Biochemist: The target is a bacterial DUF309 domain-containing protein, and the binder is a nanobody. Every structure here, and every rise, fall or tie in binding, is a computed estimate, not a measurement. Residues are counted straight along each chain, not by an antibody scheme.
Target sequence: MSDIERFIQAVQNEEFAPAHEMLEHDWLEYKKTYRANDDQTAYKKAKALQGLINGTTALALYKKGKIQSYEKVWSTFLKYEHYLNEITLPQHNYFLQAQKLLHIKNKNITS
Starting nanobody: QVQLQESGGGLVQAGGSLRLSCAASGRTFSLNYMGWFRQAPGKEREFVTAIKLDDGSTNYADSVKGRFTISRDNAKNTAYLQMNSLKPEDTAVYYCAGQEIDVEIDEDTVNYWGQGTQVTVSS

This is the structural model for those sequences.
């Protein structure tokens, strides 16, 4: 299974705190690339992954009762999620699926 | 994983200065923020200052603005807190904080804490 597939599986199982680990390697590599080369595509890819990491982090905070921190972190997922429409990642449809899944989980958990 | 180690704490007369250091080791490139919180006896830990590592922007608690300066040396993975015009009210354990997520730093979103260093300001 790819890292994005593992991320989706963790979010499906509501394992929100450990889920971010699945994306960290690629996130760090894109972060390194944009800092080294001022690469705007790598910047957008890094922000897209940061958004997904922040989304699952926010849901973990909500389940811990940290509602104010949840709101702040969730707002950054919302701020960055548009980058998924501006770049293409390997297995890109799974990243769009992960974005949708985070919204579904948020609605169900916070209703 | 990131480990944080503070140094530079001690006893100082009111009006004096101290410089704290926080050395980060491990997967330090994961950090978006480094910062400082402090905890006085019988009080909750409070935000002091933070620096965003990618652009160097800083934020300060109102109680320390104009007296404290945060800086960083990315090559050494070290943050510094220059504390000038120290007051007895600044007496606290100072904790270095590291945060991976790129939101405004707060106690709940900090990923890594140092062990703390005591700062005591005598009148």
């Amino acid at each position: 299974m790819s890292d994005i597939e593992r991320f989706i599986q963790a979010v499906q199982n509501e394992e929100f705190a450990p889920a971010h680990e699945m994306l960290e390697h690629d996130w760090l590599e894109y972060k390194k690339t944009y800092r080294a080369n001022d690469d705007q595509t790598a910047y957008k890819k890094a922000k897209a992954l940061q958004g997904l990491i922040n989304g699952t982090t926010a849901l973990a905070l909500y389940k811990k009762g940290k509602i104010q921190s949840y709101e702040k972190v969730w707002s950054t997922f919302l701020k960055y999620e548009h980058y998924l429409n501006e770049i293409t990642l390997p297995q890109h449809n799974y990243f769009l699926q992960a974005q949708k899944l985070l919204h579904i989980k948020n609605k169900n958990i916070t209703s | 994983q990131v480990q944080l180690q503070e140094s530079g704490g001690g006893l100082v007369q009111a009006g004096g200065s101290l410089r704290l250091s926080c050395a980060a080791s491990g997967r330090t490139f994961s950090l978006n923020y480094m910062g400082w919180f402090r905890q006085a006896p019988g009080k909750e830990r409070e935000f002091v200052t933070a620096i965003k590592l990618d652009d160097g922007s800083t934020n300060y608690a109102d109680s320390v603005k104009g007296r404290f300066t945060i800086s960083r040396d990315n090559a050494k993975n070290t943050a510094y807190l220059q504390m000038n015009s120290l007051k007895p009210e600044d007496t606290a354990v100072y904790y270095c904080a590291g945060q991976e997520i790129d939101v405004e730093i707060d106690e709940d979103t900090v990923n890594y804490w140092g062990q703390g260093t005591q700062v005591t300001v005598s009148s």
First, S30G/D54T, with S30 in CDR1 and D54 in CDR2. Would this mutant be preferred over the starting design for engaging the target?

Structural biologist: No, the starting design is predicted to bind much better, so it stays. There, the binder's S30 packs against the target's W27, while D54 only grazes the target's R35. The model doesn't settle on a way for the mutant to sit on the target, so its contacts can't be compared. Glycine has no side chain to offer W27, which may matter, but the two replacements came together and neither can be blamed alone.

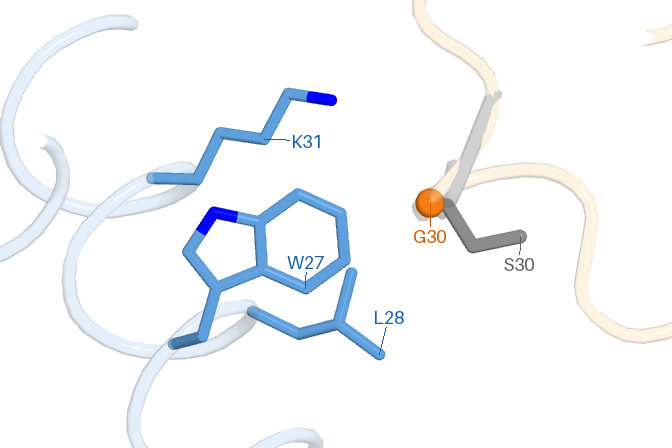
Close-up of S30G laid onto the earlier design's pose, with the old side chain in gray, the new one in orange and the target's W27, L28 and K31 in blue. Each close-up shows one of several predicted models, with close polar atoms joined by dashes; the discussion ignores those that don't recur across predictions.

Biochemist: Next is D102N, in CDR3. Is it predicted to reduce how well the binder holds onto the target?

Structural biologist: Yes, the hold is predicted to weaken, so the starting design remains the best. D102 is a busy residue: it forms a salt bridge with the target's K47, hydrogen-bonds to N54 and Y80, and packs on Q50 and Y80. No reliable pose emerges for the mutant. Asparagine is nearly the same size but uncharged, so losing the attraction to K47 is a likely reason.

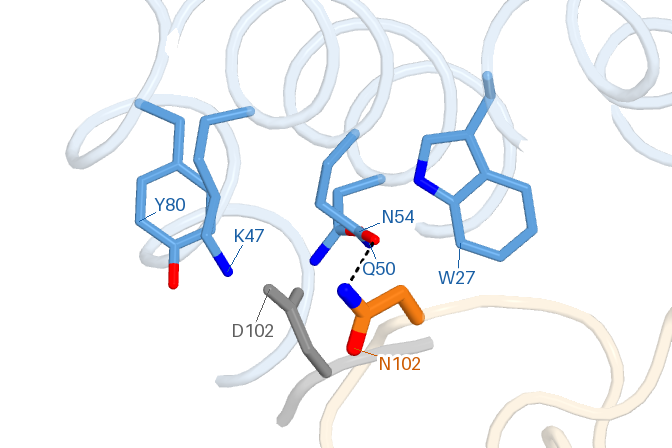
Close-up of D102N, with the target's W27, K47, Q50, N54 and Y80.

Biochemist: Now E100K, also in CDR3. Is it predicted to raise or lower binding?

Structural biologist: Raise it, and by a large margin, according to the prediction. This mutant becomes the best design so far. E100 sits close to the target's E24, two negative charges facing each other. K100 instead forms a salt bridge with E24, packs on it, and hydrogen-bonds to the target's H20. Turning repulsion into attraction probably explains the gain.

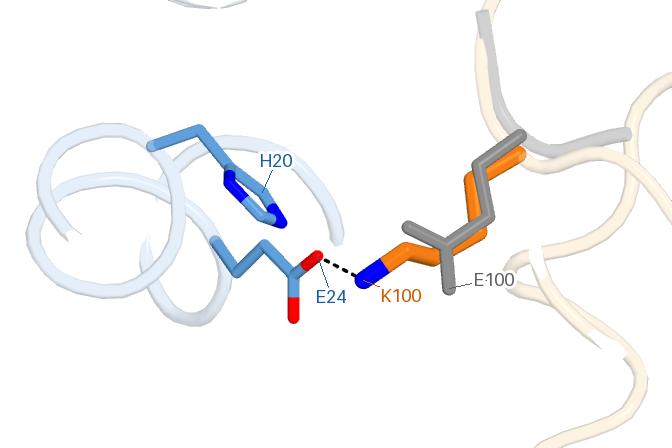
Close-up of E100K, with the target's H20 and E24.

Biochemist: With K100 kept, take F29L in CDR1. Does it undermine what the best design so far already does well?

Structural biologist: No, it builds on it: binding is predicted to improve, and L29 is carried forward. F29 packs on the target's K31, K32 and R35, and its backbone hydrogen-bonds to K31. L29 keeps all of that and also packs on L28. A smaller, flexible greasy side chain may simply fit better among these residues.

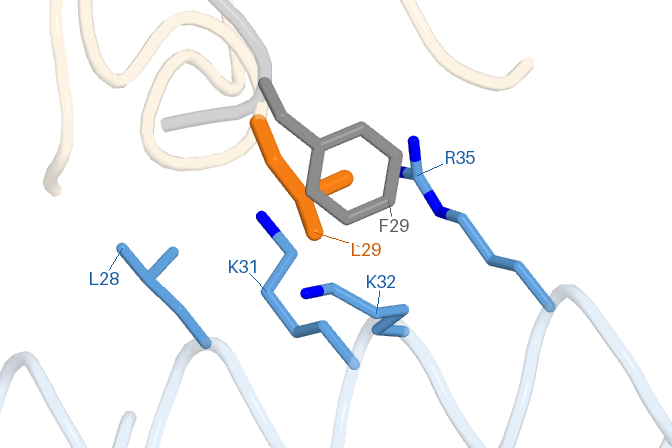
Close-up of F29L, with the target's L28, K31, K32 and R35.

Biochemist: Back to position 100, with K100N. Would this mutant be preferred over the best design so far?

Structural biologist: No, the version with K100 is predicted to bind better. K100 has its salt bridge with the target's E24, a hydrogen bond to H20 and a backbone hydrogen bond to Q50. N100 makes only glancing contact with E24, W27 and Q50, and the binder's R27 loses its own salt bridge with E24. Asparagine is shorter and uncharged, so it probably can't replace lysine's pull on E24.

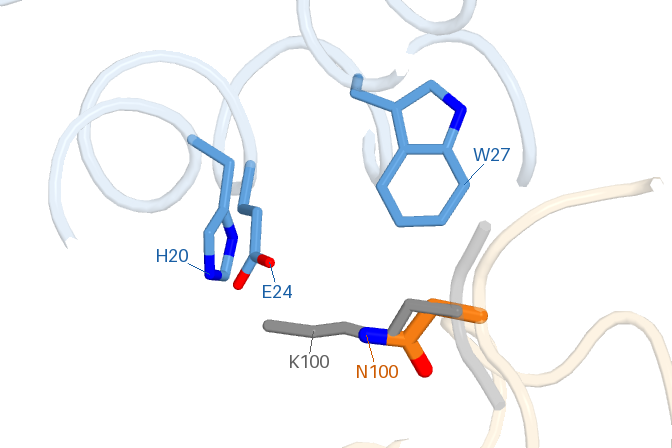
Close-up of K100N, with the target's H20, E24 and W27.

Biochemist: Then R27F/D108Q, one replacement in CDR1 and one in CDR3. Is the pair predicted to reduce the hold on the target?

Structural biologist: Yes, sharply, by the model's estimate, and the best design so far stands. R27 forms a salt bridge with the target's E24, but F27 finds no steady contact. D108 packs on K66, forms a salt bridge with it and hydrogen-bonds to S69, whereas Q108 keeps only the packing. Two charge pairs disappear at once, which is probably costly, though their shares can't be separated.

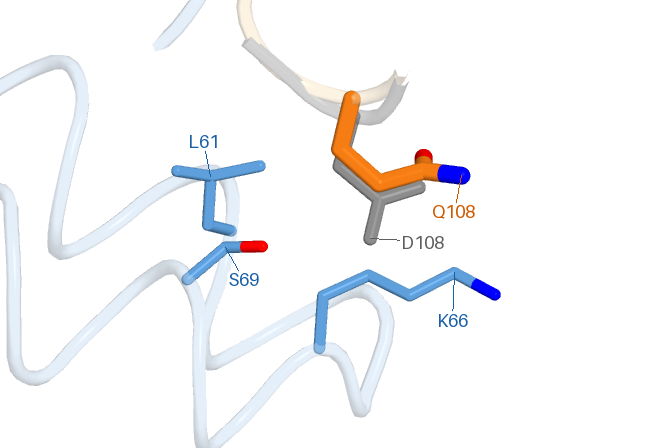
Close-up of D108Q, with the target's L61, K66 and S69.

Biochemist: What about I101G/E104D, both in CDR3? Are they predicted to raise or lower binding?

Structural biologist: The predicted change is downward, and large, so neither is kept. I101 packs on the target's N54, T57 and V73, while G101 merely brushes Q50 and N54. Position 104 looks the same before and after, with a backbone hydrogen bond to K72. The lost greasy side chain at 101 is the likelier cause, but the pair was tried only together.

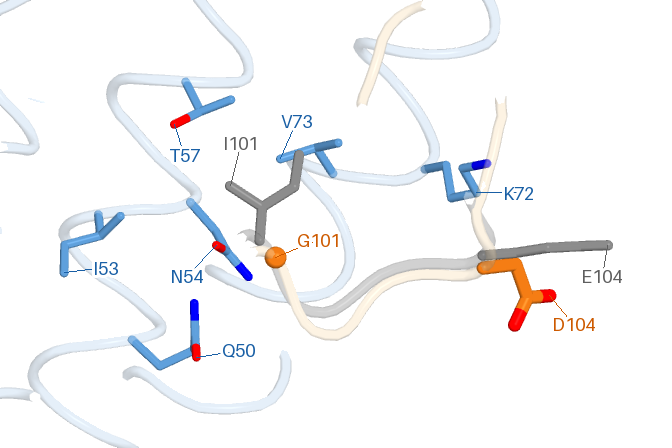
Close-up of I101G/E104D, with the target's Q50, I53, N54, T57, K72 and V73.

Biochemist: Consider N32I/I105L, in CDR1 and CDR3. Does this pair undermine the best design so far?

Structural biologist: No, it is predicted to bind better, and both replacements are carried forward. The contacts don't explain why. N32 gives up a hydrogen bond to the target's Q50, and I32 only grazes K31 and Q50. Position 105 has no steady contact either way. Elsewhere, the salt bridges from R27 to E24 and from D106 to K72 drop out of the modelled pose. Which replacement helps remains open.

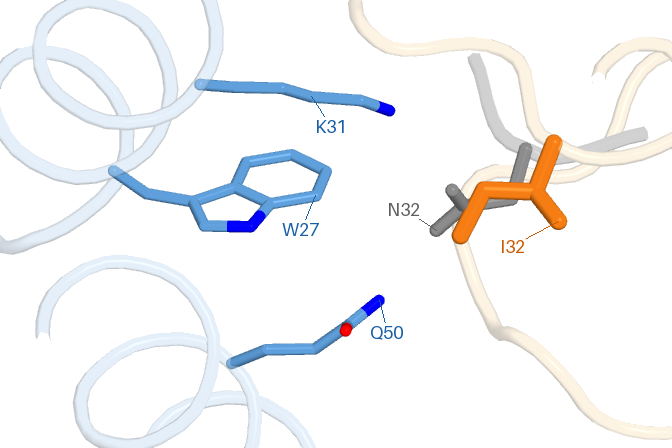
Close-up of N32I, with the target's W27, K31 and Q50.

Biochemist: Now R27G/L29D, both in CDR1. Would this mutant be preferred over the best design so far?

Structural biologist: No, the best design so far is predicted to bind better. L29 packs on the target's L28, K31, K32 and R35, with a backbone hydrogen bond to K31. D29 keeps only K32, though it gains a salt bridge there. R27 was making light contact, and G27 makes none that lasts. S30 also loses its packing on W27, and D102 its packing on Y80. One new charge pair apparently doesn't repay the lost packing, with the caveat that two positions changed.

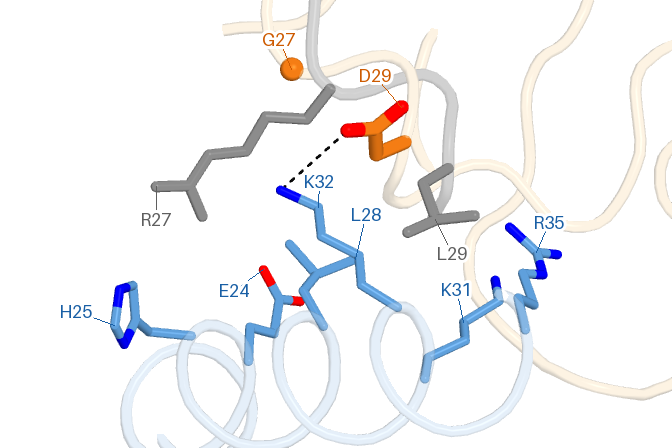
Close-up of L29D/R27G, with the target's E24, H25, L28, K31, K32 and R35.

Biochemist: L31Y is a single replacement in CDR1. Is it predicted to reduce how well the binder holds on?

Structural biologist: Yes, the hold is predicted to drop heavily, so L31 stays. The direct contacts say little: both L31 and Y31 just graze the target's K31. Around them, K100 gains packing on W27 while S30 loses its own packing there. That exchange doesn't account for so large a fall, and the cause is unclear.

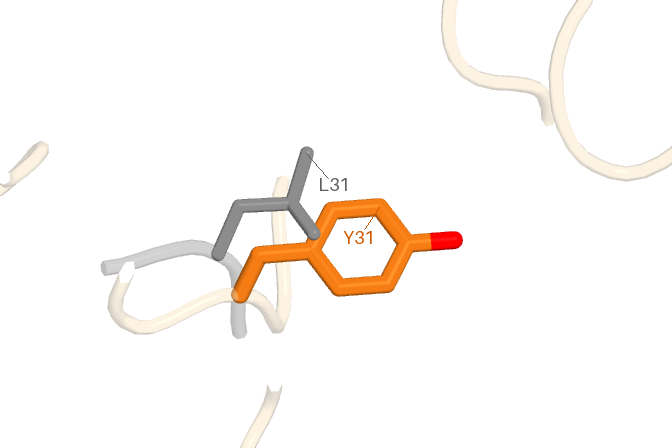
Close-up of L31Y, where no target residue is close enough to be drawn.

Biochemist: D102Y/T109V changes two CDR3 positions. Which way is binding predicted to move, up or down?

Structural biologist: Down, by the model's estimate, so D102 and T109 remain. Y102 packs on the target's Q50, T76 and Y80 and gains backbone hydrogen bonds to N54 and T76, but the salt bridge with K47 is gone. V109 still makes only light contact, and D108 loses its packing on S69. An aromatic ring can't replace the acid's charge beside K47, a plausible reason, though T109V may contribute.

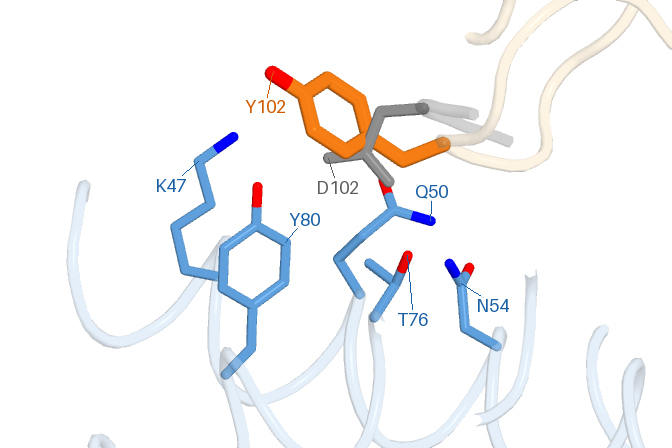
Close-up of D102Y, with the target's K47, Q50, N54, T76 and Y80.

Biochemist: T109L tests that second position alone. Does it undermine the best design so far?

Structural biologist: Yes, binding is predicted to be worse, and T109 stays. This happens even though L109 packs on the target's L61 and V73, which T109 only brushes, and D106 regains its salt bridge with K72. Against that, D102 loses packing on Y80 and D108 loses packing on S69. The bulkier side chain may be disturbing its more useful neighbors.

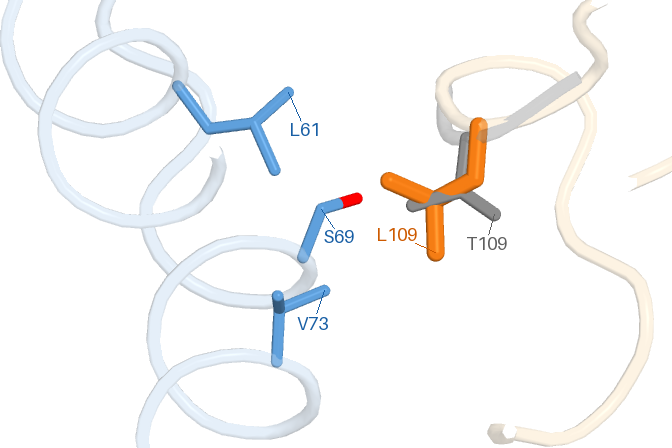
Close-up of T109L, with the target's L61, S69 and V73.

Biochemist: K100D puts an acid back at position 100. Would it be preferred over the best design so far?

Structural biologist: No, the design with K100 is predicted to bind better. D100 hydrogen-bonds to the target's H20 but sits near E24 with the same negative charge, where K100 has a salt bridge. R27 picks up a salt bridge with E24 and packs on L28, yet this doesn't make up the difference. Repulsion from E24 is the likely problem.

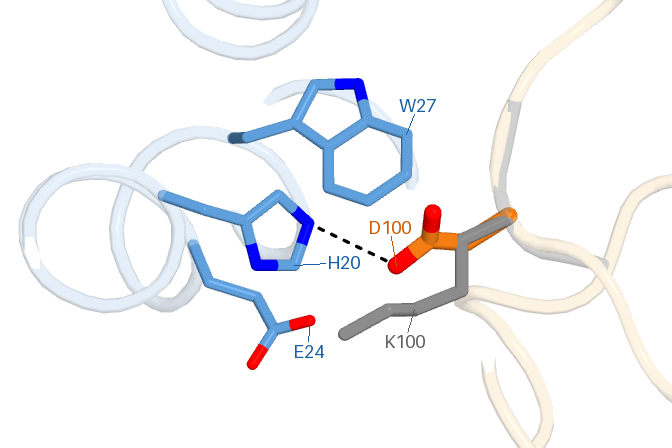
Close-up of K100D, with the target's H20, E24 and W27.

Biochemist: D54M/T109A pairs a CDR2 position with one in CDR3. Is it predicted to reduce the hold on the target?

Structural biologist: No, the hold is predicted to become firmer, and this mutant is the new best. The listed contacts don't show why. D54 gives up a salt bridge with the target's R35, M54 only skims Y34, A109 touches nothing steadily, and S30 loses packing on L28. Neither replacement can be credited alone.

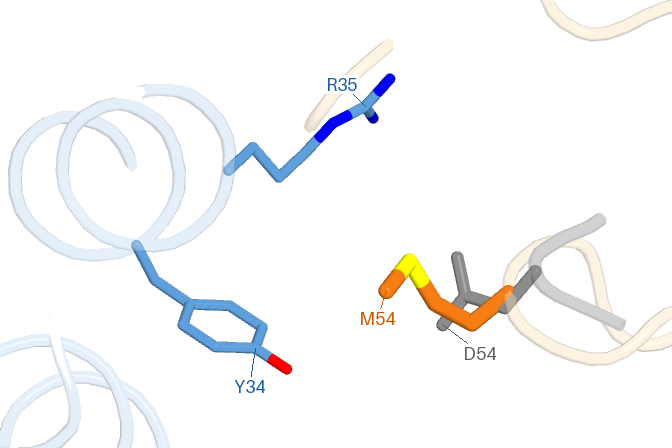
Close-up of D54M, with the target's Y34 and R35.

Biochemist: R27L/D108W replaces a charged residue in CDR1 and another in CDR3. Is the mutant predicted to bind more tightly or less?

Structural biologist: Less, and by a wide margin in the prediction, so both charged residues stay. L27 still packs on the target's L28 but loses the salt bridge with E24. W108 packs on L61, S69 and V73, but the salt bridge with K66 and the hydrogen bond to S69 are gone. K100 also loses its hydrogen bonds to H20 and Q50. Extra greasy contact seems a poor substitute for the lost charge pairs, whichever replacement matters more.

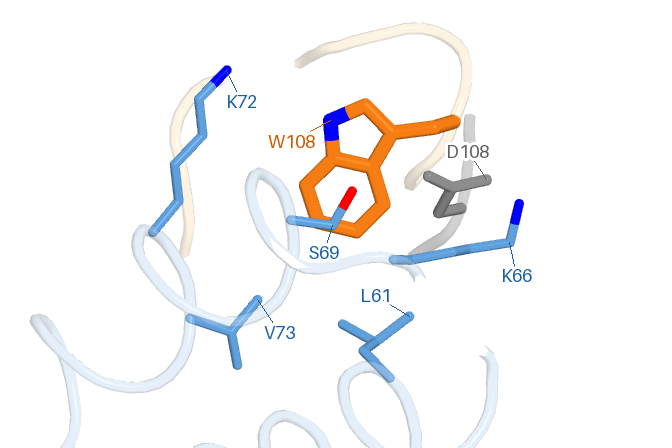
Close-up of D108W, with the target's L61, K66, S69, K72 and V73.

Biochemist: V103L adds just one carbon in CDR3. Does it undermine the best design so far?

Structural biologist: Yes, and the predicted loss is large, so V103 is kept. V103 packs on the target's K72 and V73, while L103 keeps only K72. L29 also loses its packing on K31, and D102 trades backbone hydrogen bonds to N54 and T76 for a different one to N54. The longer side chain may fit poorly here.

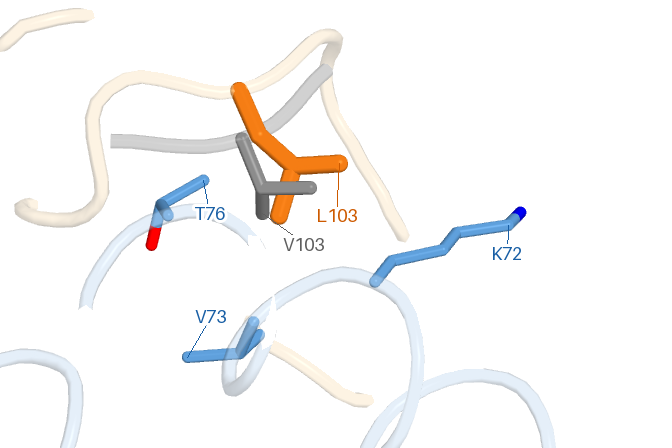
Close-up of V103L, with the target's K72, V73 and T76.

Biochemist: And L29S/I32D, both in CDR1. Would this mutant be preferred?

Structural biologist: No, the best design so far is predicted to bind far better. S29 keeps the backbone hydrogen bond to the target's K31 but loses all of L29's packing on L28, K31, K32 and R35. I32 makes light contact, and D32 none that is steady. Serine is too small and polar to replace leucine's greasy surface, a likely part of the loss, but I32D may share the blame.

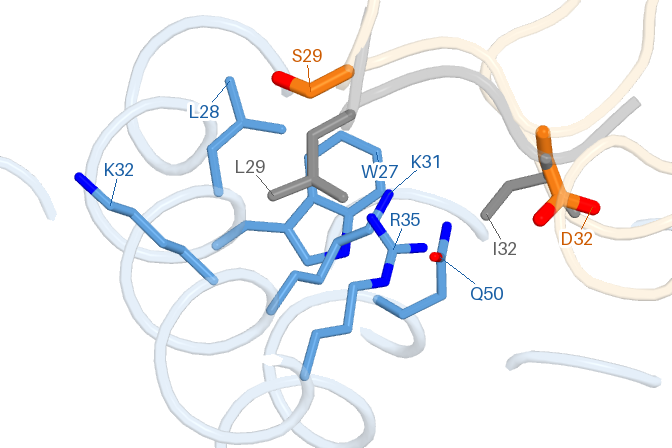
Close-up of L29S/I32D, with the target's W27, L28, K31, K32, R35 and Q50.

Biochemist: So which design ends up best, and how does it differ from the start?

Structural biologist: It is the D54M/T109A mutant, which also carries E100K, F29L and N32I/I105L. It is predicted to bind far better than the starting design.
Final nanobody: QVQLQESGGGLVQAGGSLRLSCAASGRTLSLIYMGWFRQAPGKEREFVTAIKLMDGSTNYADSVKGRFTISRDNAKNTAYLQMNSLKPEDTAVYYCAGQKIDVELDEDAVNYWGQGTQVTVSS

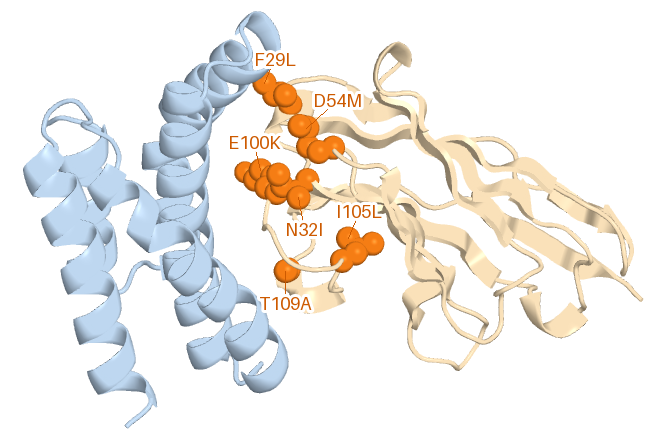
The whole final complex, with the target in pale blue, the binder in pale orange and the side chains that differ from the start as orange spheres.

Biochemist: What does this target want from a binder?

Structural biologist: The predictions favor charges matched to its surface, with snug greasy contacts between them. Position 100 is the clearest case: it wants a positive side chain facing the target's E24, since glutamate, asparagine and aspartate all rank below lysine. Position 102 wants an acid for K47; asparagine alone is predicted to do worse, as is tyrosine alongside T109V. An acid at 108, facing K66, and arginine at 27, near E24, also look worth keeping, but they were never changed singly.

For greasy contacts, position 29 favors leucine over phenylalanine, and the mutants with aspartate or serine there are predicted to do worse, each with a second replacement. Position 103 wants valine, not the longer leucine. Position 101 probably needs its isoleucine, though glycine was tried only alongside E104D.

The predictions also advise against tyrosine at 31 and leucine at 109, even though the latter adds contact. Isoleucine at 32, leucine at 105, methionine at 54 and alanine at 109 belong to pairs predicted to help, but the contacts don't reveal which members matter.